The binder covered a surface of an Actinomycetes acyl-CoA thioester hydrolase made up of an exposed β-strand edge, the helix beside it, and loops bearing phenylalanines at either end.

Target sequence: MSFAFPVVPRYAEIDQQGVVFFGHYLTWCDEAMTAFQSAVGYPYPDMIADGVDIQVVHASLDYRASVQWGDLVELGVENEKVGTTSLSTRVTVRRRPSAGEEWEDAVTVQLVHVCVDSTSFTKVPVPARLSEGLAASRG

Starting minibinder, 65 residues: NNVDKPKLEAEVTDVLLRQGHRPEKPEPRLVRYENNGKVVVMEFLMRHKETGAEFIVIVEFKFRN

A model of the two together, with the target as the first chain:
Amino acid sequence: MSFAFPVVPRYAEIDQQGVVFFGHYLTWCDEAMTAFQSAVGYPYPDMIADGVDIQVVHASLDYRASVQWGDLVELGVENEKVGTTSLSTRVTVRRRPSAGEEWEDAVTVQLVHVCVDSTSFTKVPVPARLSEGLAASRG
Amino acid sequence: NNVDKPKLEAEVTDVLLRQGHRPEKPEPRLVRYENNGKVVVMEFLMRHKETGAEFIVIVEFKFRN
């Protein structure tokens, strides 16, 4: 696992059935992506300062298990592909009921973002600094 | 148990609005419920009001239980 982002589920995120409601996983992915971008050497603020932003265009979430109140949660983030203007990312939401237990893959997420000019919102190439950092993270 | 689909639609809409872009309010263009409700596909048109830049955002949920 090359990058992992810990999450503490908040009480407000828990539904009446005691599980995290499905939409909140997208928020977690957003936070994890921001952290991952910093970890690969191109923090989001630097990218914005360079006039580039990213926009999600596709998210596919495969729910295999629920995250429950009190779970320890970790998001694994991996870059799968860098296109001309796009990034493909795999996020794995792992849970366990307590320290010392084995992790379970609860939700698998496939994300596609496009790079855009931060003012006009028209597509731009993936910045070299980002593509190089992502390539190094793969290996 | 079955997913509360209107709640899911509202939650995804709120998430897209909060992602730091200045588009028009995203609204679902298409919502499909497939495989007896175990797959939900939402399609949103996000359009930046001042520039007219458009993105179609597709969000897909697959439930095993």

The binder's third strand paired with the target's strand from V57 to Y63, while its helix lay against target F21, F22 and L26. All structures and binding effects described here were computed by prediction, not measured in a laboratory. Each design added substitutions to the reference, meaning the best design so far, initially the starting sequence.

## Design 1: H21Y/F55Y

Binder loop residue H21 hydrogen-bonded to target I54 and Q55 and touched F121. In the third strand, F55 rested on target Q55, V114, V116 and F121. Against the target, the variant was predicted to perform on par with the reference. Y21 lost the hydrogen bonds, while Y55 gained one to the target's F121 backbone, so the changes may have offset each other.

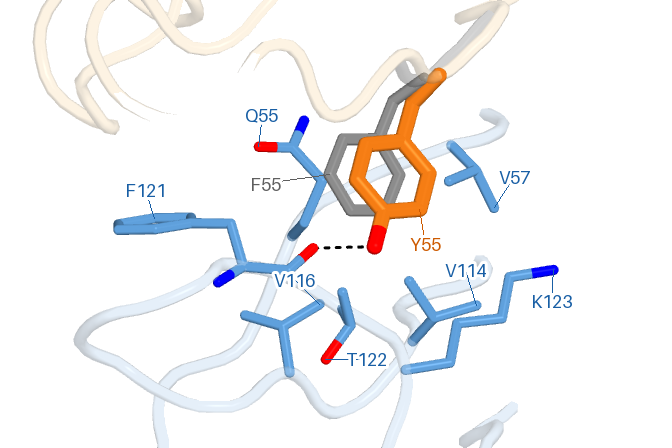
F55Y near target Q55, V114, V116 and F121, with the old side chain gray, the new one orange and target residues blue. Dashes in these pictures mark polar contacts in a single prediction; some don't hold up in repeat predictions, and the text doesn't count them.

## Design 2: R18A/E60P

Binder loop residue R18 hydrogen-bonded to target T27, and E60 paired its backbone with target A59 and L61. In simulations of the complex, the variant bound far less favorably than the reference. It could not be placed reliably on the target. Proline lacks the amide hydrogen needed for strand pairing, a plausible cause, although R18A may also have contributed.

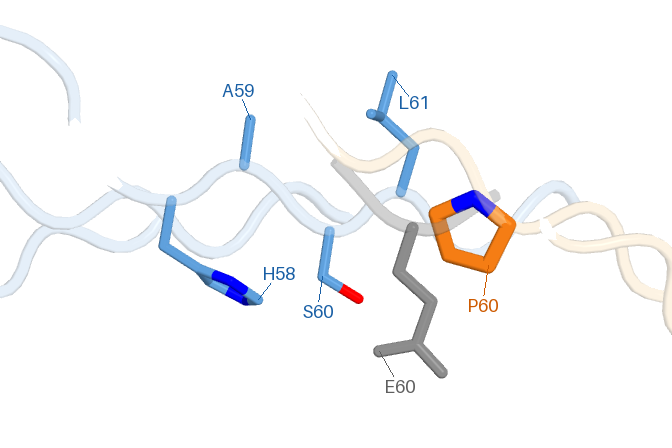
E60P beside target H58, A59, S60 and L61.

## Design 3: Q19N/M46Q

Binder loop residue Q19 grazed target D30 and V56, while M46, in the second strand, had no lasting contact. With Q19N/M46Q included, the binder was expected to track the reference closely. N19 settled against target D30 and Q46 hydrogen-bonded to target Q55, perhaps gaining no more than it cost to displace water.

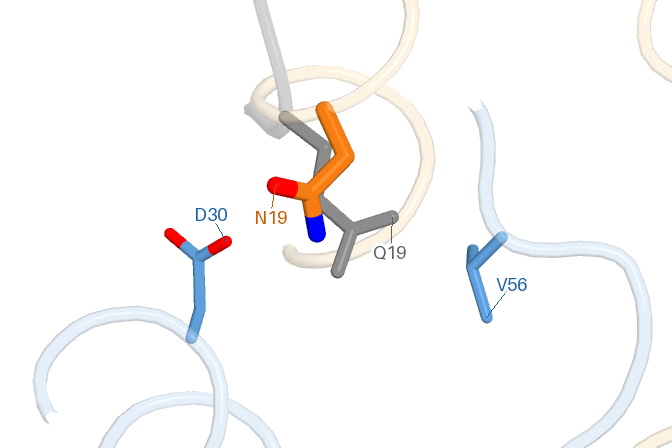
Q19N near target D30 and V56.

## Design 4: L16F/E60Q

L16, in the binder's helix, brushed target V56, and the strand-paired E60 lay against target S60. The variant's predicted performance matched that of the reference. F16 met target V56 more fully, and Q60 preserved the backbone pairing, which does not require a charged side chain.

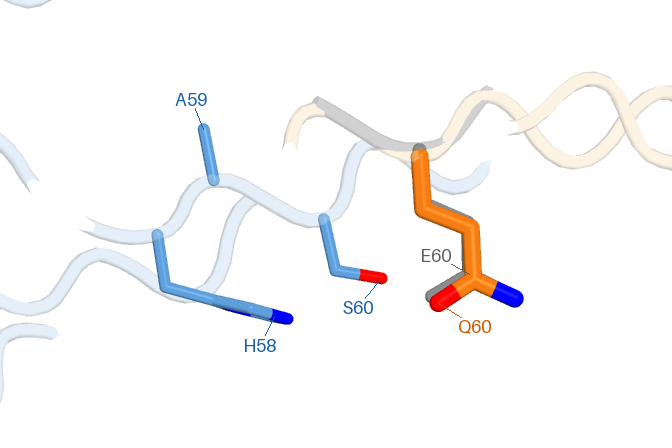
E60Q beside target H58, A59 and S60.

## Design 5: R18Y/A53E

Binder R18 donated a hydrogen bond to target T27, and A53, in the third strand, touched target F121. In the modelled complex, the variant bound as favorably as the reference. Y18 only skimmed target D30, while E53 reached target F121 and T122. New hydrogen bonds from binder Q19 and H21 to target D30 and Y44, respectively, may have made up for the lost one.

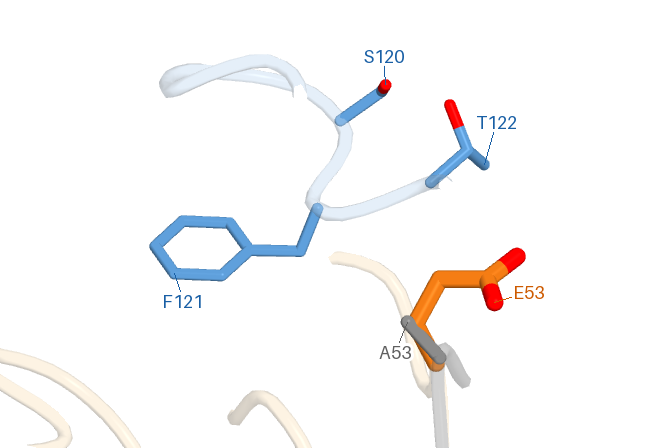
A53E beside target S120, F121 and T122.

## Design 6: V15L/F61L

V15, in the binder's helix, sat just within reach of target G23, L26 and T27, and strand residue F61 lay on target L61 and Y63. Carrying both substitutions, the binder was predicted to stay level with the reference. L15 met target L26 as binder V12 lost it, and the leucine at 61 kept both partners. Hydrophobic contact seemed to have been rearranged with little net gain.

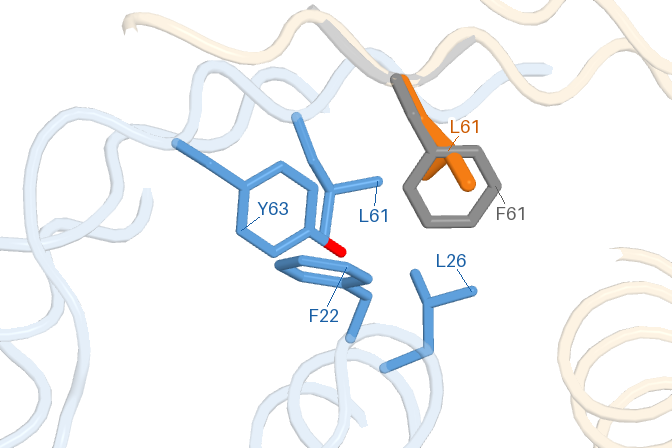
F61L among target F22, L26, L61 and Y63.

## Design 7: K7W/A53Y

Binder helix residue K7 leaned on target F21, and A53 on target F121. Computed performance against the target was about the same as the reference's. W7 kept target F21 and Y53 covered target F121 and T122, but binder L8 lost its contact with F21. The large rings apparently offered little beyond what the original side chains supplied.

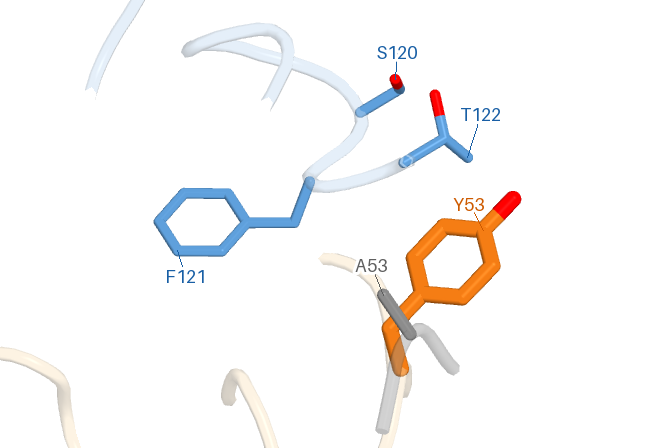
A53Y next to target S120, F121 and T122.

## Design 8: E60D/R64K

Both positions belonged to the pairing strand, where binder E60 touched target S60 and binder R64 formed a salt bridge with target D62. In simulations, the variant bound about as well as the reference. D60 added hydrogen bonds to target H58 and S60, while K64 lost the salt bridge. Both kept their backbone pairing, which may have mattered more.

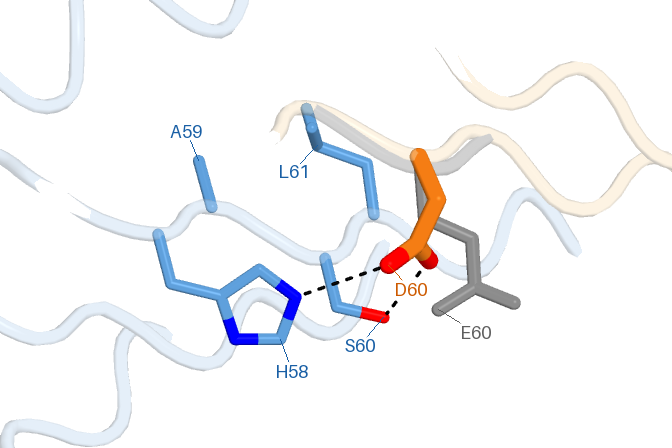
E60D alongside target H58, A59, S60 and L61.

## Design 9: N1S/D4S

At the binder's amino terminus, N1 had no persistent contact and D4 grazed target F21. With N1S/D4S in place, the binder was expected to follow the reference closely. S1 brushed target F22 and S4 had no regular partner, suggesting that these positions contributed little.

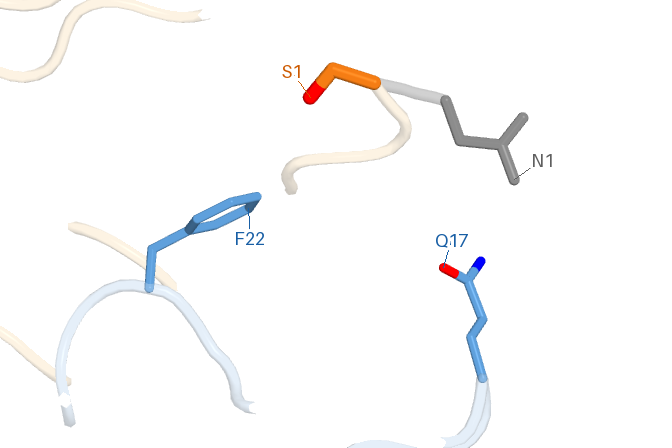
N1S near target Q17 and F22.

## Design 10: N1Q/F55N

Binder N1 was essentially free of the target, whereas F55 covered target Q55, V114, V116 and F121. The variant was predicted to perform comparably to the reference. Q1 stayed free, and N55 made only glancing contact with target Q55, V56 and V57. The contacts did not explain why so much packing could be lost without a penalty.

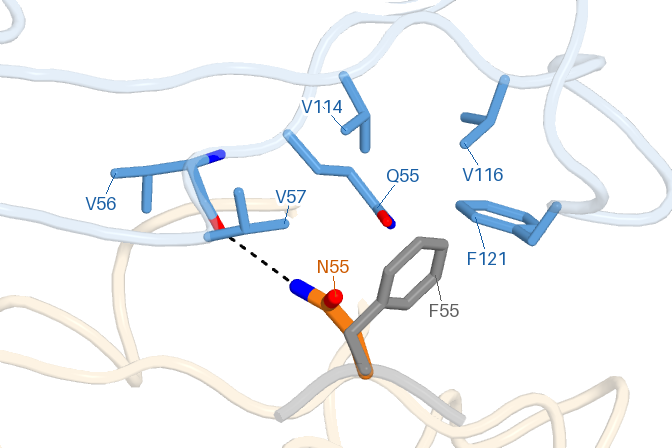
F55N facing target Q55, V56, V57, V114, V116 and F121.

## Design 11: Q19V/R22P

In the loop after the binder's helix, Q19 lightly touched target D30 and V56, and R22 had no stable partner. Modelled binding was as favorable as that of the reference. V19 rested on target D30 and P22 remained unengaged, so there was probably little to lose in this loop arrangement.

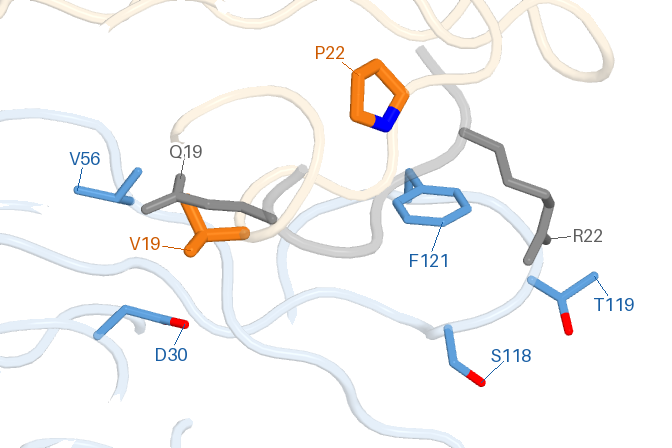
Q19V/R22P with target D30, V56, S118, T119 and F121.

## Design 12: P26V/R64H

P26, in the binder's first strand, made no sustained contact. Binder R64 formed a salt bridge with target D62 but also sat close to the target's own R64. With P26V/R64H included, the binder was predicted to outbind the reference, and it became the new reference.

H64 hydrogen-bonded to target D62, lay against D62, Y63 and R64, and kept the backbone pairing. A largely neutral histidine may have eased repulsion between the arginines. V26 still had no regular contact, but it could have helped by regularizing the binder's strand, so neither substitution could take sole credit.

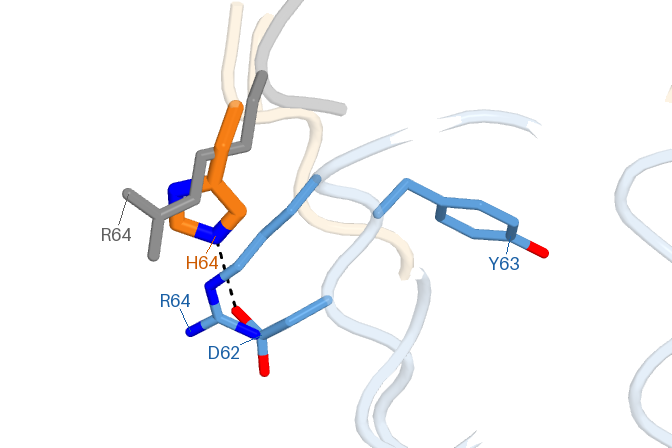
Binder R64H beside target D62, Y63 and R64.

## Design 13: L8V/V12R

From the binder's helix, L8 pressed on target F22 and V12 on target L26. Against the target, the variant was predicted to perform worse than the reference. Neither new residue held a contact, the binder shifted, and its K7 and E11 came away from target F21. Shortening one hydrophobic side chain and putting a charge in place of another probably unseated the helix.

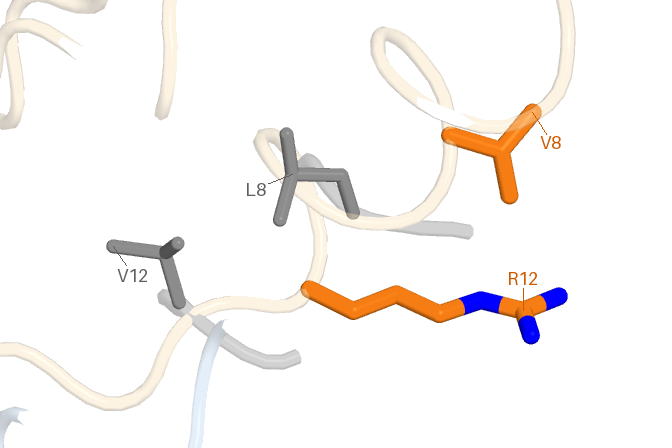
L8V/V12R with the old binder laid onto the new pose and no target residue close enough to draw.

## Design 14: H21R/F55L

Binder H21 hydrogen-bonded to target Q55 and touched F121, while F55 lay on target Q55, V116 and F121. In simulations of the complex, the variant bound far more favorably than the reference and replaced it, with P26V/R64H retained.

R21 lay against target Y44, and L55 fitted among target Q55, V114, F121 and K123. Binder E11 and V15 gained contact with target T27. In this design, binder R18 formed salt bridges with target D30 and D53, and binder R22 also paired with D53. The pair of substitutions may have let the loop settle with its arginines facing these acidic residues, though their separate effects were not tested.

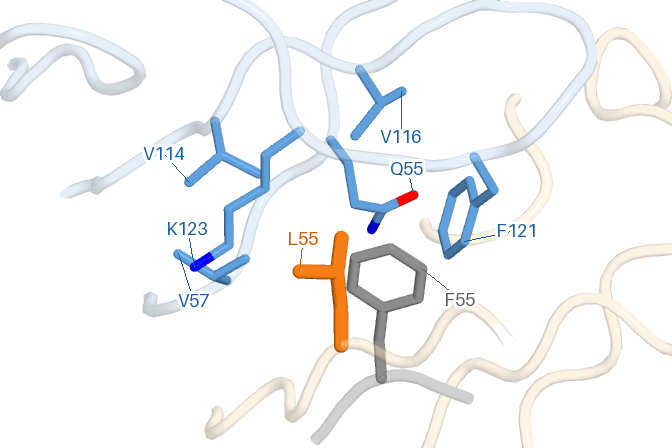
F55L among target Q55, V114, V116, F121 and K123.

## Design 15: E11Q/I58M

Binder helix residue E11 hydrogen-bonded to target H24 and T27. In the strand, I58 paired with target V57 and A59 and touched H58. With both substitutions, the binder was expected to keep pace with the reference. Q11 hydrogen-bonded to target T27 and the G23 backbone, and M58 kept the isoleucine's contacts. A neutral polar group seemed sufficient at position 11.

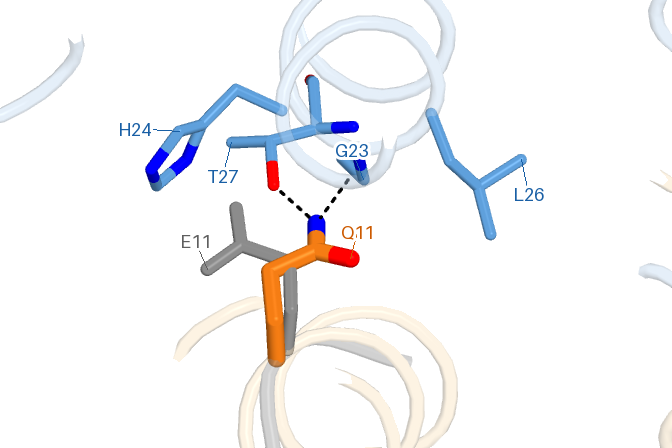
E11Q near target G23, H24, L26 and T27.

## Design 16: R18V/E60K

Binder R18 bridged target D30 and D53, hydrogen-bonded to T34 and lay on Y44. Binder E60 hydrogen-bonded to target H58 in addition to pairing its backbone. The variant's predicted performance fell far below the reference's. V18 merely grazed target D30, and K60 kept the pairing but lost the bond to H58. Loss of the arginine's network was a likely cause, although the charge reversal could have added to it.

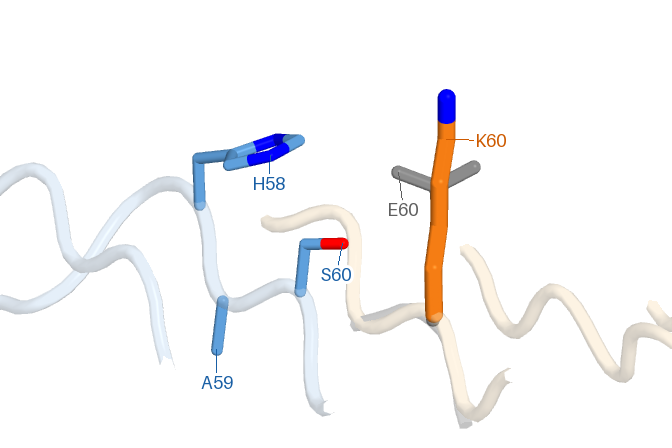
E60K beside target H58, A59 and S60.

## Design 17: V15L/R18I

Binder V15 nestled against target L26, T27 and D30, near the salt bridges made by R18. In the modelled complex, the variant bound far less favorably than the reference. L15 retained only target L26, I18 had no lasting contact, and binder E11 lost its hydrogen bonds to target H24 and T27. V15L had been tolerated in design 6, albeit on an earlier reference, which pointed toward isoleucine being a poor match for the acidic patch.

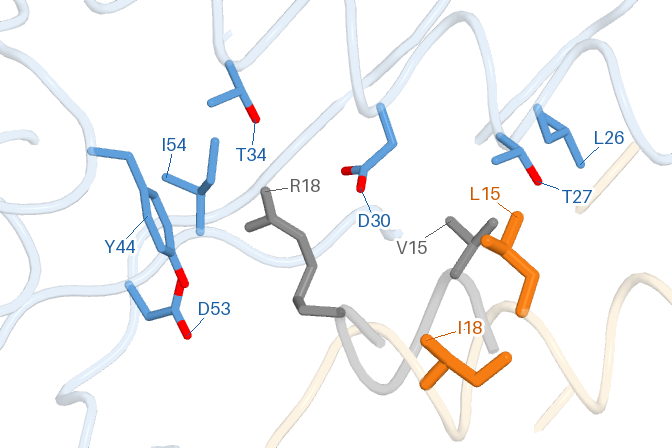
V15L/R18I with target L26, T27, D30, T34, Y44 and D53.

## Design 18: L16R/V57M

Binder L16 skimmed target Q55 and V56, and binder V57, in the third strand, sat on target V56 and V57. With L16R/V57M included, the binder was predicted to underperform the reference. R16 found no stable partner and M57 kept only target V56. Binder R18 lost its salt bridge to target D30, and R22 its links to target D53 and Q55. The added charge or bulk may have displaced the loop.

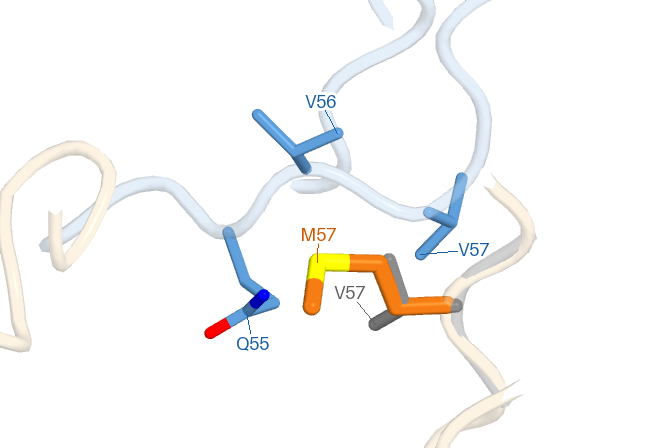
Binder V57M beside target Q55, V56 and V57.

## The final design and what the target favored

The best design overall was design 14, which carried H21R/P26V/F55L/R64H. Its interface was modelled with confidence, and it was predicted to bind far better than the start.

Final sequence: NNVDKPKLEAEVTDVLLRQGRRPEKVEPRLVRYENNGKVVVMEFLMRHKETGAELIVIVEFKFHN

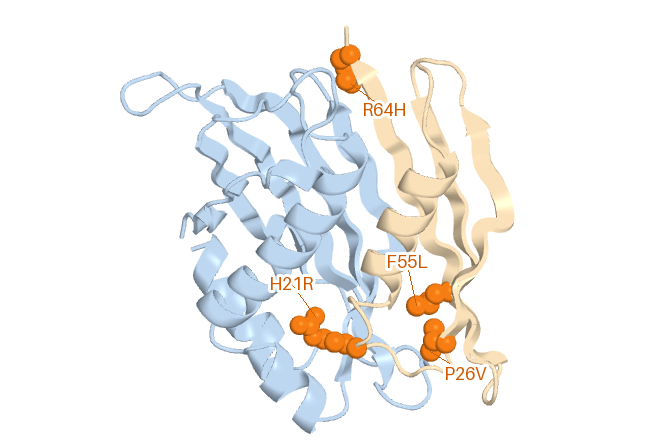
The final complex, with the target pale blue, the binder pale orange and side chains that differ from the start as orange spheres.

The predictions favored a binder strand whose positions 58, 60, 62 and 64 paired with the target's exposed edge. Glutamate, aspartate and glutamine all served at 60, and the best design offered histidine at 64 to target D62 and R64. Hydrophobic side chains at binder 8, 12, 15, 61 and 63 covered the patch around target F22, L26 and Y63, while glutamate or glutamine at 11 hydrogen-bonded to the target's helix.

The largest predicted gain came from arginine at binder 21 together with leucine at 55. In that setting, the predictions favored arginine at 18, reaching target D30 and D53 with support from binder R22. Larger rings at binder 7 and 53 brought no evident benefit. The changes to avoid, each seen only as part of a pair, were proline in the pairing strand, aliphatic residues at 18, a shortened side chain at 8 with arginine at 12, arginine at 16 with methionine at 57, and possibly lysine at 60.